The target is a glyoxalase/bleomycin resistance protein/dioxygenase from Neptuniibacter.

Target sequence: MDFEFYAQRVFVTGFTEAVEFYSKVFSREPEFSDQSLGWAEFNLGGAKLALERLDADSDEVKELVGRFVGISLQVEDVSQSYRELVEQGVKFTGEPEKQVWGGTLAHFSDPEGNVISLFSM

Starting minibinder sequence: SKEEQKIRDKYNLVRSKLKEGVAKFVSDSKYSEEAKKIVRDVGEEKIAQLDNLFAETLRTGGSFREFNFAATQLYRQWWGVAQEKKREAAQQ

Co-folded model of the target and the binder:
Amino acid sequence: MDFEFYAQRVFVTGFTEAVEFYSKVFSREPEFSDQSLGWAEFNLGGAKLALERLDADSDEVKELVGRFVGISLQVEDVSQSYRELVEQGVKFTGEPEKQVWGGTLAHFSDPEGNVISLFSM
Amino acid sequence: SKEEQKIRDKYNLVRSKLKEGVAKFVSDSKYSEEAKKIVRDVGEEKIAQLDNLFAETLRTGGSFREFNFAATQLYRQWWGVAQEKKREAAQQ
């Protein structure tokens, strides 16, 4: 049995706003986006981040939206990316922090509280 | 039920998008008859799969979220095939 990574699914209720936010953060258009389907894909170096719409009244919103996603996106310089994204109005949970394993981490949230990590060596 | 109505609405939407997408592709004179046949055949396959998924979801009481994801993937798969044929035509 062979496994291939398909996508990290990030759940949102405001689909249009989410596509605009991630397009700005990634400085690129999604590879696929369809507002009637509520599905979009960003290709990030061969792996995908997908946006999946949930209805705002779904019982699953509390479990699936506004969570720590658990992905780390590598950038060349987290401190530089932090400054640029803060200038664009992106919320971070704190300033970039050097880690004991040698990398630098920062965490940003989208408008619905989904948290994604940036790292650089 | 409200859940079942969401499932029906999504089913109708995806089915319509597949039919309209195929019709648009096959009516465009810039694509070969071979590409049109492939895009149409895959579209018919995805519609049949969607019809089966819909019937099974209603029979088992499946969730809208699971149906919504699966139905969206059927369209995305067809779309990927159509995009590949568009790219091949542009590279001719």
């Amino acid at each position: 049995m062979d496994f291939e990574f398909y996508a990290q699914r990030v759940f949102v209720t405001g689909f249009t706003e989410a596509v605009e936010f991630y397009s700005k953060v990634f400085s690129r258009e999604p590879e696929f986006s369809d507002q009637s389907l509520g599905w979009a894909e960003f290709n990030l170096g061969g792996a995908k981040l997908a946006l999946e719409r949930l209805d705002a009244d779904s019982d699953e919103v509390k479990e699936l939206v506004g969570r720590f996603v658990g992905i780390s996106l590598q950038v060349e310089d987290v401190s530089q990316s932090y400054r640029e994204l803060v200038e664009q109005g992106v919320k971070f949970t704190g300033e970039p922090e050097k880690q004991v394993w040698g990398g630098t981490l920062a965490h940003f949230s989208d408008p619905e509280g989904n948290v994604i990590s940036l790292f650089s060596m | 039920s409200k859940e079942e109505q969401k499932i029906r609405d999504k089913y109708n939407l995806v089915r319509s998008k597949l039919k309209e997408g195929v019709a648009k592709f096959v009516s465009d004179s810039k694509y070969s008859e071979e590409a049109k046949k492939i895009v149409r055949d895959v579209g018919e396959e995805k519609i049949a799969q969607l019809d089966n998924l819909f019937a099974e979801t209603l029979r088992t009481g499946g969730s809208f979220r699971e149906f919504n994801f699966a139905a969206t993937q059927l369209y995305r798969q067809w779309w990927g095939v159509a995009q590949e044929k568009k790219r091949e035509a542009a590279q001719q």

All structures and binding effects here are computed estimates, untested by experiment.

## Step 1: K17R

The binder's Lys17, in helix 1, forms a salt bridge with the target's Asp34, hydrogen-bonds to Ser36 and rests against Leu37. With the swap K17R, the predicted result is a loss in binding relative to the starting design. Arginine keeps the polar contacts but gives up Leu37, suggesting that lysine's slender chain fits this target loop better. Lys17 stays.

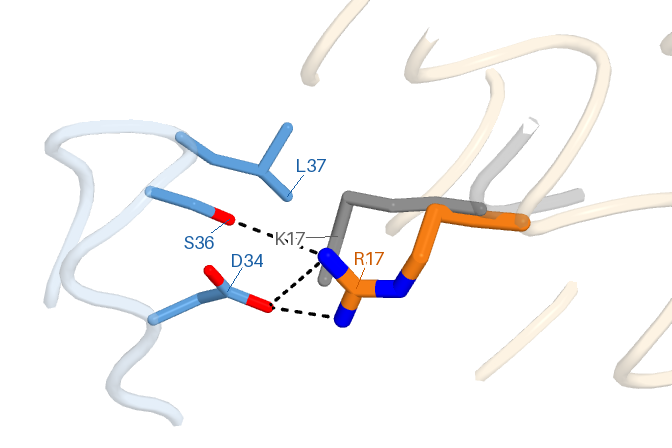
K17R beside the target's Asp34, Ser36 and Leu37, with the old side chain gray, the new one orange and target residues blue. Only one of the repeated predictions is pictured each time, with dashes for its possible hydrogen bonds; the discussion ignores those that don't recur across predictions.

## Step 2: R65L

R65L changes a helix 3 arginine that lies against the target's Leu54, Glu60 and Leu64, pairing with Glu60 but sitting near the positive Arg9. The variant looks like a better binder in the model. Leucine only grazes the target's Phe11, Glu52, Leu54, Glu60 and Leu64, so the likely benefit is relief from repulsion with Arg9, outweighing the lost salt bridge. This becomes the best design so far.

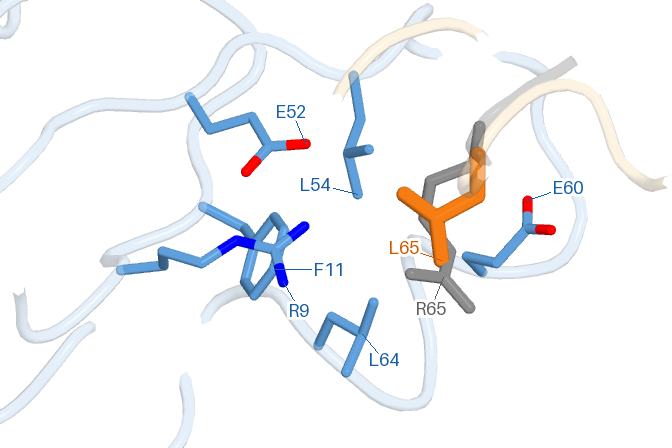
R65L amid the target's Arg9, Phe11, Glu52, Leu54, Glu60 and Leu64.

## Step 3: L65Y

L65Y replaces that lightly touching leucine with an aromatic ring. The variant is predicted to bind far less strongly than the best design so far. Tyrosine hydrogen-bonds to the target's Arg9 and presses against Leu54, Glu60 and Leu64. Farther along helix 3, however, the binder's Gln73 loses its hydrogen bond to Tyr6 and its Arg76 loses a salt bridge to Glu31. The bulky ring may nudge the helix out of place. Leu65 stays.

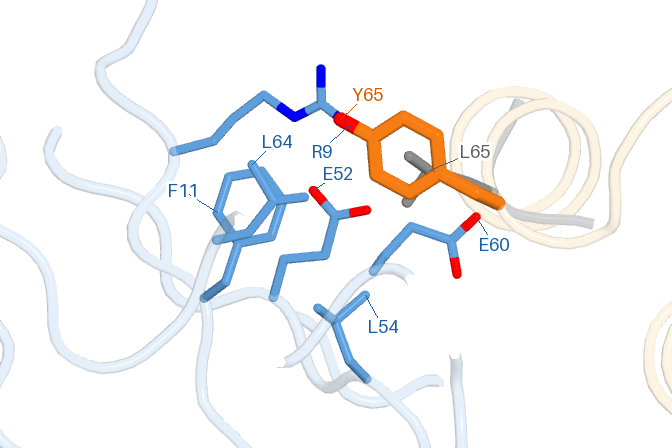
L65Y with the target's Arg9, Leu54, Glu60 and Leu64.

## Step 4: F64Y, F69I, Y75W and R76L

These swaps all fall in helix 3. Phe64 brushes the target's Asp55, Phe69 lies against Arg9 and Trp39, and Tyr75 covers Phe32 and Leu37. The binder's Arg76 leans on Phe32 and pairs with Glu31 and Glu41, near the positive Lys48. For predicted binding, the combination is severely detrimental. No reliable bound arrangement emerges, so there are no new contacts to interpret. Reshaping so much of one face may spoil the fit, but no single swap can be blamed, and all are dropped.

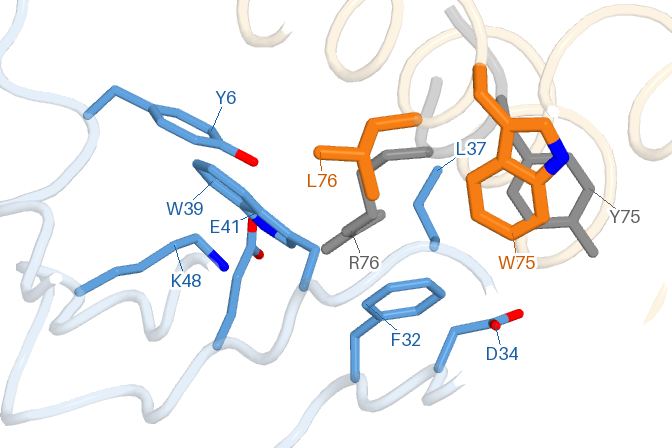
R76L and Y75W near the target's Phe32, Leu37 and Glu41.

## Step 5: R76N

R76N alone replaces the arginine that spans the target's Phe32, Glu31 and Glu41. The computed result is a large loss in binding against the best design so far, and the model cannot place the binder with confidence. Short, polar asparagine probably offers neither a charge for the glutamates nor a nonpolar surface for Phe32. The swap is discarded.

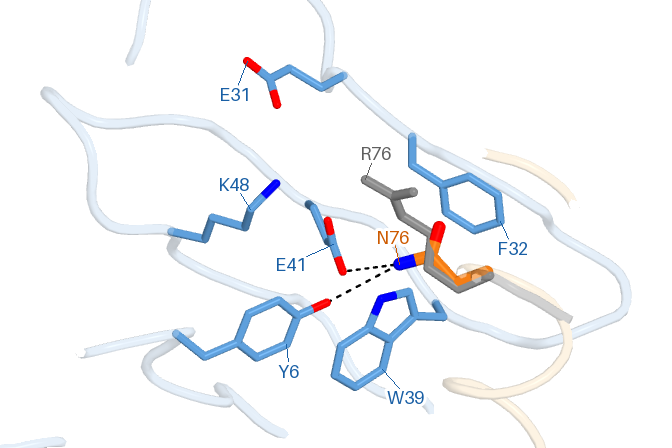
R76N facing the target's Glu31, Phe32 and Glu41.

## Step 6: K6R, L13K, G43A and L65K

In helix 1, Lys6 pairs with the target's Asp55 and Asp57, and Leu13 touches Ser36. Gly43 in helix 2 has no lasting target contact, while Leu65 skims the patch around Leu54. With these four swaps, the design looks like a much worse binder in the model.

Arg6 keeps its acidic partners and Lys13 hydrogen-bonds to the target's Ser36 backbone, but the binder's Lys17 loses its bond to Ser36. Ala43 stays clear of the target. Lys65 meets Phe11 and Glu60 while returning positive charge to Arg9's neighborhood, a plausible though unisolated cause. None is kept.

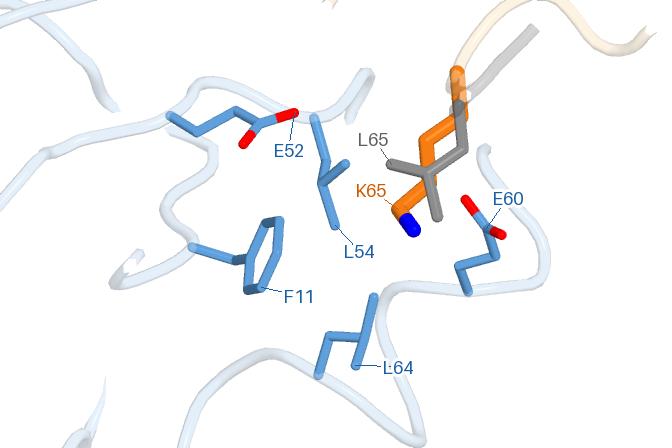
L65K beside the target's Phe11, Leu54, Glu60 and Leu64.

## Step 7: K6R, L13M, Y75H and W79H

This step again changes Lys6 and Leu13, by the target's Asp55, Asp57 and Ser36, along with the binder's Tyr75 and Trp79. Both aromatics cover the target's Phe32, and Tyr75 also meets Leu37. Modeled binding is far weaker than for the best design so far.

Arg6 now pairs with the target's Asp55 and Glu60, Met13 meets Leu37, and the binder's Glu3 comes near the like-charged Glu60. His79 still touches Phe32, but His75 makes only glancing contact. Smaller, more polar rings may cover this hydrophobic patch poorly. The set is dropped.

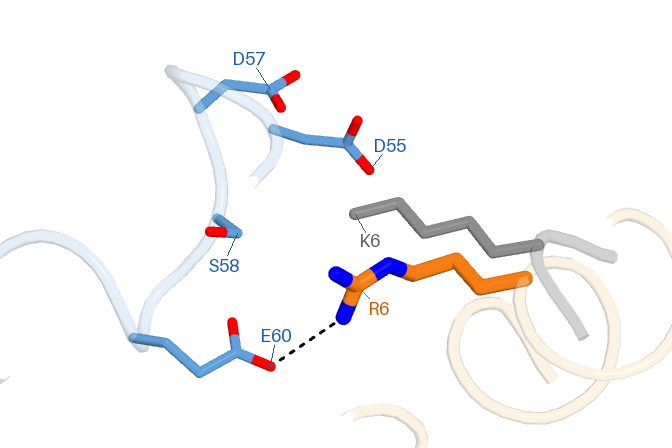
K6R near the target's Asp55, Asp57 and Glu60.

## Step 8: K10D and F69R

The binder's Lys10 hydrogen-bonds to the backbone of the target's Leu37, and its Phe69 rests on Arg9 and Trp39. Together, K10D and F69R are predicted to be highly detrimental to binding. Asp10 hardly reaches Leu37, while Arg69 loses the packing and brings its charge close to Arg9. The binder's Lys17 and Gln73 also lose their hydrogen bonds to Ser36 and Tyr6. Either swap could be responsible, and neither is kept.

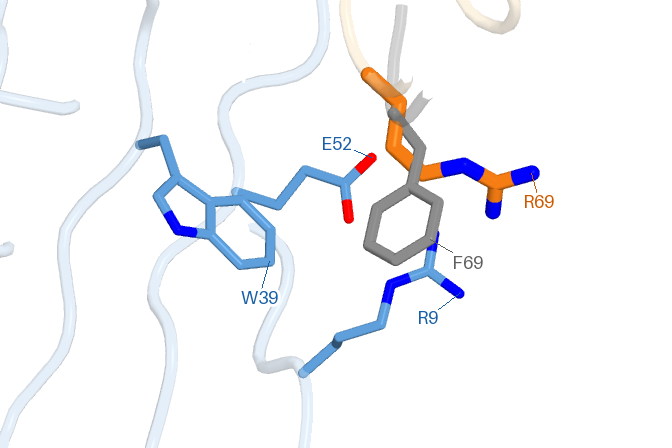
F69R beside the target's Arg9 and Trp39.

## Step 9: K17N and F69S

K17N changes the lysine that holds the target's Asp34, Ser36 and Leu37, and F69S changes the ring against Arg9 and Trp39. The predicted result is a steep loss in binding, with no dependable model of the complex. Short polar side chains would be expected to forfeit both the salt bridge and the nonpolar packing, though their shares cannot be separated. Both swaps are discarded.

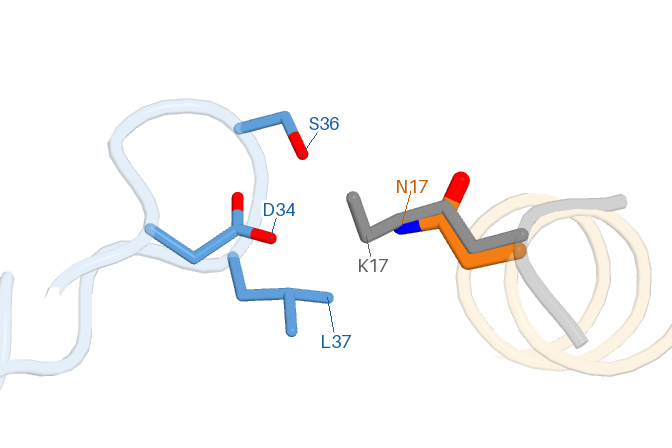
K17N with the target's Asp34, Ser36 and Leu37.

## Step 10: K19V, S29P, F69V and R76I

The binder's Lys19 in helix 1 and Ser29 in a loop have no steady hold on the target. Its Phe69 contacts Arg9 and Trp39, and its Arg76 contacts Phe32, Glu31 and Glu41. With all four swapped, the variant looks like a better binder than the best design so far in the prediction.

Val19 and Pro29 remain off the interface. Val69 preserves the contacts with Arg9 and Trp39, and Ile76 keeps Phe32, shedding the salt bridges but also the repulsion from the target's Lys48. Elsewhere, the binder's Lys6 trades Asp55 for Glu60, its Glu3 nears Glu60, and its Leu13 gains Leu37 as its Thr72 loses it. Compact nonpolar side chains may seat helix 3 well, but the credit belongs to the group, and all four carry forward.

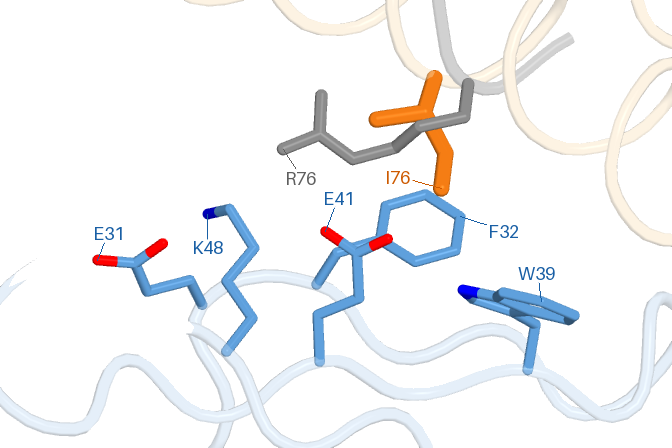
R76I facing the target's Glu31, Phe32, Glu41 and Lys48.

## Step 11: I38K and A70K

Neither Ile38 in helix 2 nor Ala70 in helix 3 touches the target consistently. With both changed to lysine, the variant is predicted to bind more strongly than the best design so far. The lysines make no steady target contact either, so contacts do not explain the gain. Added positive charge might suit this acidic target from a distance. Both swaps are kept.

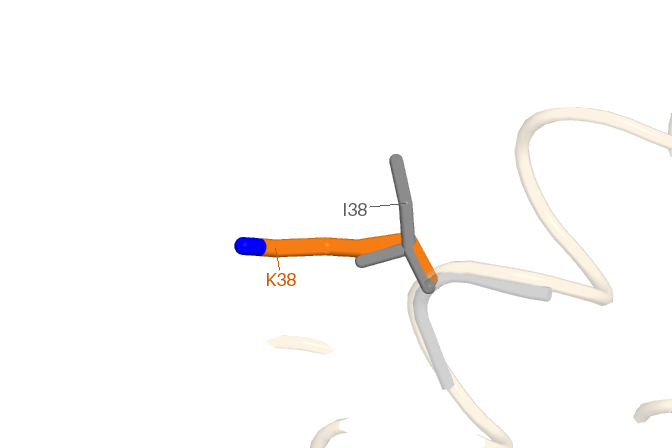
I38K, with no target residue close enough to draw.

## Step 12: N68D and I76A

In helix 3, Asn68 hydrogen-bonds to the target's Glu52, and Ile76 sits against Phe32. For computed binding, N68D with I76A is strongly detrimental. Asp68 turns a hydrogen bond into an encounter between negative charges, and Ala76 still touches Phe32 but has less surface to offer. Either or both may account for the loss, and the pair is dropped.

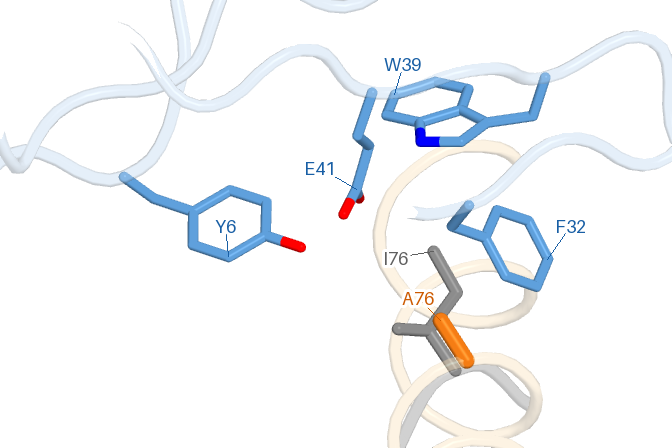
I76A near the target's Phe32, Trp39 and Glu41.

## Step 13: E33P

E33P changes a helix 2 glutamate with no lasting target contact. The predicted result is rough parity with the best design so far. Proline also stays off the interface, which probably explains the indifference. Glu33 is retained.

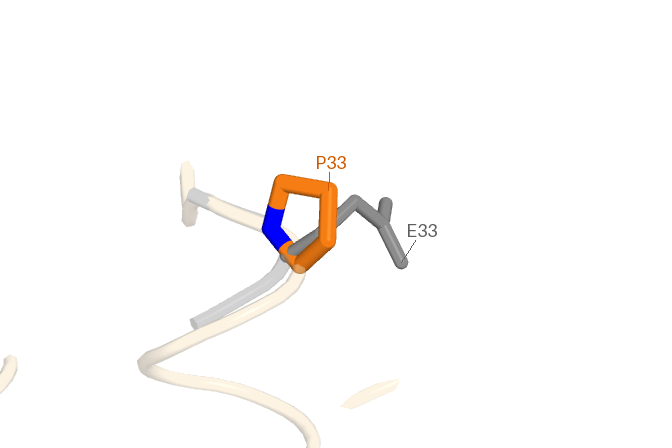
E33P, with no target residue within drawing range.

## Step 14: Q83E

Gln83, late in the binder's helix 3, likewise has no steady target partner. In the model, Q83E looks like neither a better nor a worse binder. Glutamate finds no partner either, so its charge seems to matter little here. The swap is not adopted.

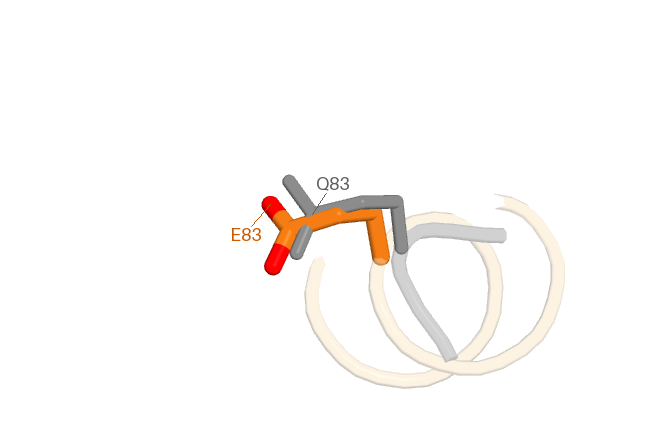
Q83E, with no target residue near enough to show.

## Step 15: L13M, K17H, N68V and Y75R

The binder's Leu13 and Lys17 both contact the target's Ser36 and Leu37, with Lys17 also pairing with Asp34. Its Asn68 bonds to Glu52, and its Tyr75 covers Phe32 and Leu37. With these four replaced, the variant is expected to bind far less strongly, and its position on the target is uncertain. A salt bridge, a hydrogen bond and aromatic packing are probably compromised together. None carries forward.

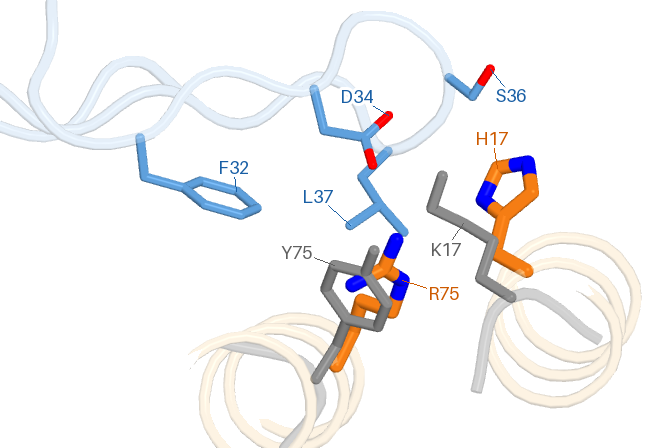
K17H and Y75R around the target's Phe32, Asp34, Ser36 and Leu37.

## Step 16: E3Y and L13K

In helix 1, Glu3 sits near the target's like-charged Glu60, and Leu13 lies against Ser36 and Leu37. For predicted binding, E3Y with L13K is about neutral. Tyr3 removes the repulsion and hydrogen-bonds to the target's Asp59, while Lys13 keeps Ser36 but loses Leu37. The effects may cancel, or both may be small. The best design so far stands.

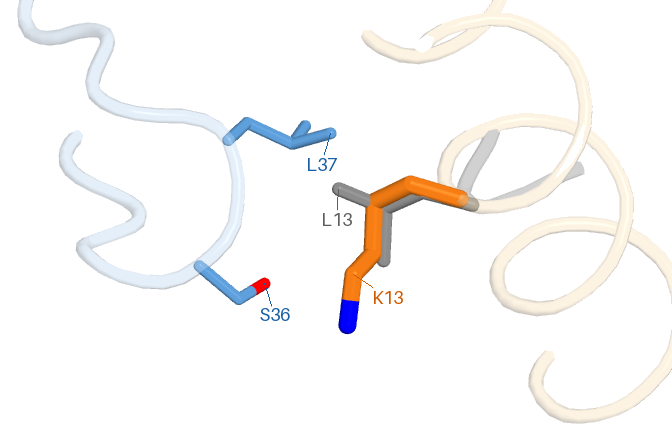
L13K beside the target's Ser36 and Leu37.

## Step 17: L13K, L65R, I76R and Q77E

The binder's Leu13 touches the target's Ser36 and Leu37, its Leu65 makes a backbone hydrogen bond to Arg9, and its Ile76 rests on Phe32. Gln77 has no steady partner. The computed result of these swaps is a large loss in binding.

Lys13 adds a bond to the Ser36 backbone, and Glu77 stays unengaged. The restored arginines regain salt bridges to the target's Glu60, Glu31 and Glu41, but also crowd its positive Arg9 and Lys48. The binder's Asn68 loses Glu52 and its Val69 loses Arg9, although its Lys6 recovers Asp55 and its Thr72 recovers Leu37. Repulsion and disturbed packing plausibly outweigh the gains, and the set is dropped.

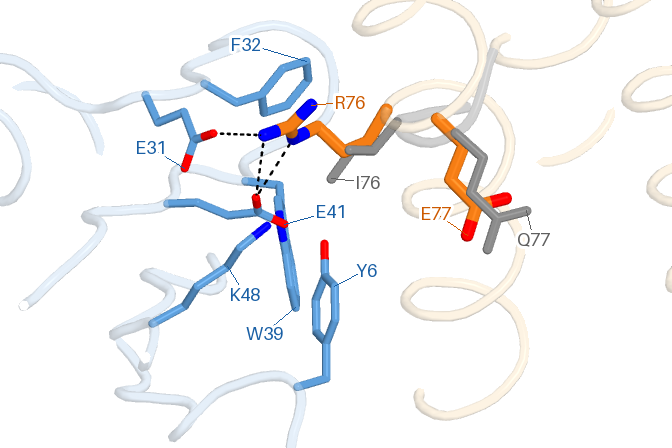
I76R and Q77E near the target's Glu31, Phe32, Glu41 and Lys48.

## The resulting design

The overall best is the design from step 11, carrying K19V, S29P, I38K, R65L, F69V, A70K and R76I. It is predicted to bind far better than the start, with a confidently modeled interface.

Final sequence: SKEEQKIRDKYNLVRSKLVEGVAKFVSDPKYSEEAKKKVRDVGEEKIAQLDNLFAETLRTGGSFLEFNVKATQLYIQWWGVAQEKKREAAQQ

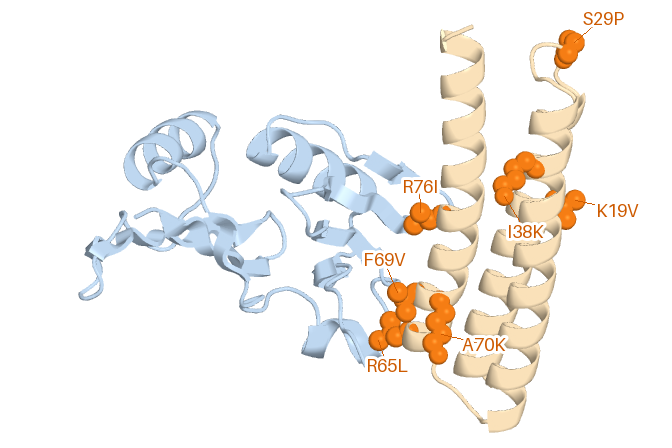
The whole final complex, with the target pale blue, the binder pale orange and side chains that differ from the start as orange spheres.

On helix 3, the predictions favor nonpolar side chains of moderate size: Leu65 by the target's Arg9, Val69 against Arg9 and Trp39, and Ile76 against Phe32. The binder's Tyr75 and Trp79 add aromatic cover for Phe32, its Thr72 and Gln73 meet Trp39 and Tyr6, and its neutral Asn68 hydrogen-bonds to Glu52.

On helix 1, they favor lysines at 6, 10 and 17, reaching the target's Glu60, Leu37 backbone and Asp34, respectively. Position 13 appears more forgiving.

The clearest things to avoid, each tested alone, are arginine or tyrosine at 65, asparagine at 76 and arginine at 17. Combined swaps also caution against positive charge at 69, negative charge at 68 and loss of the large aromatics. For this target, the predictions favor a snug fit free of nearby like charges, even at the cost of salt bridges.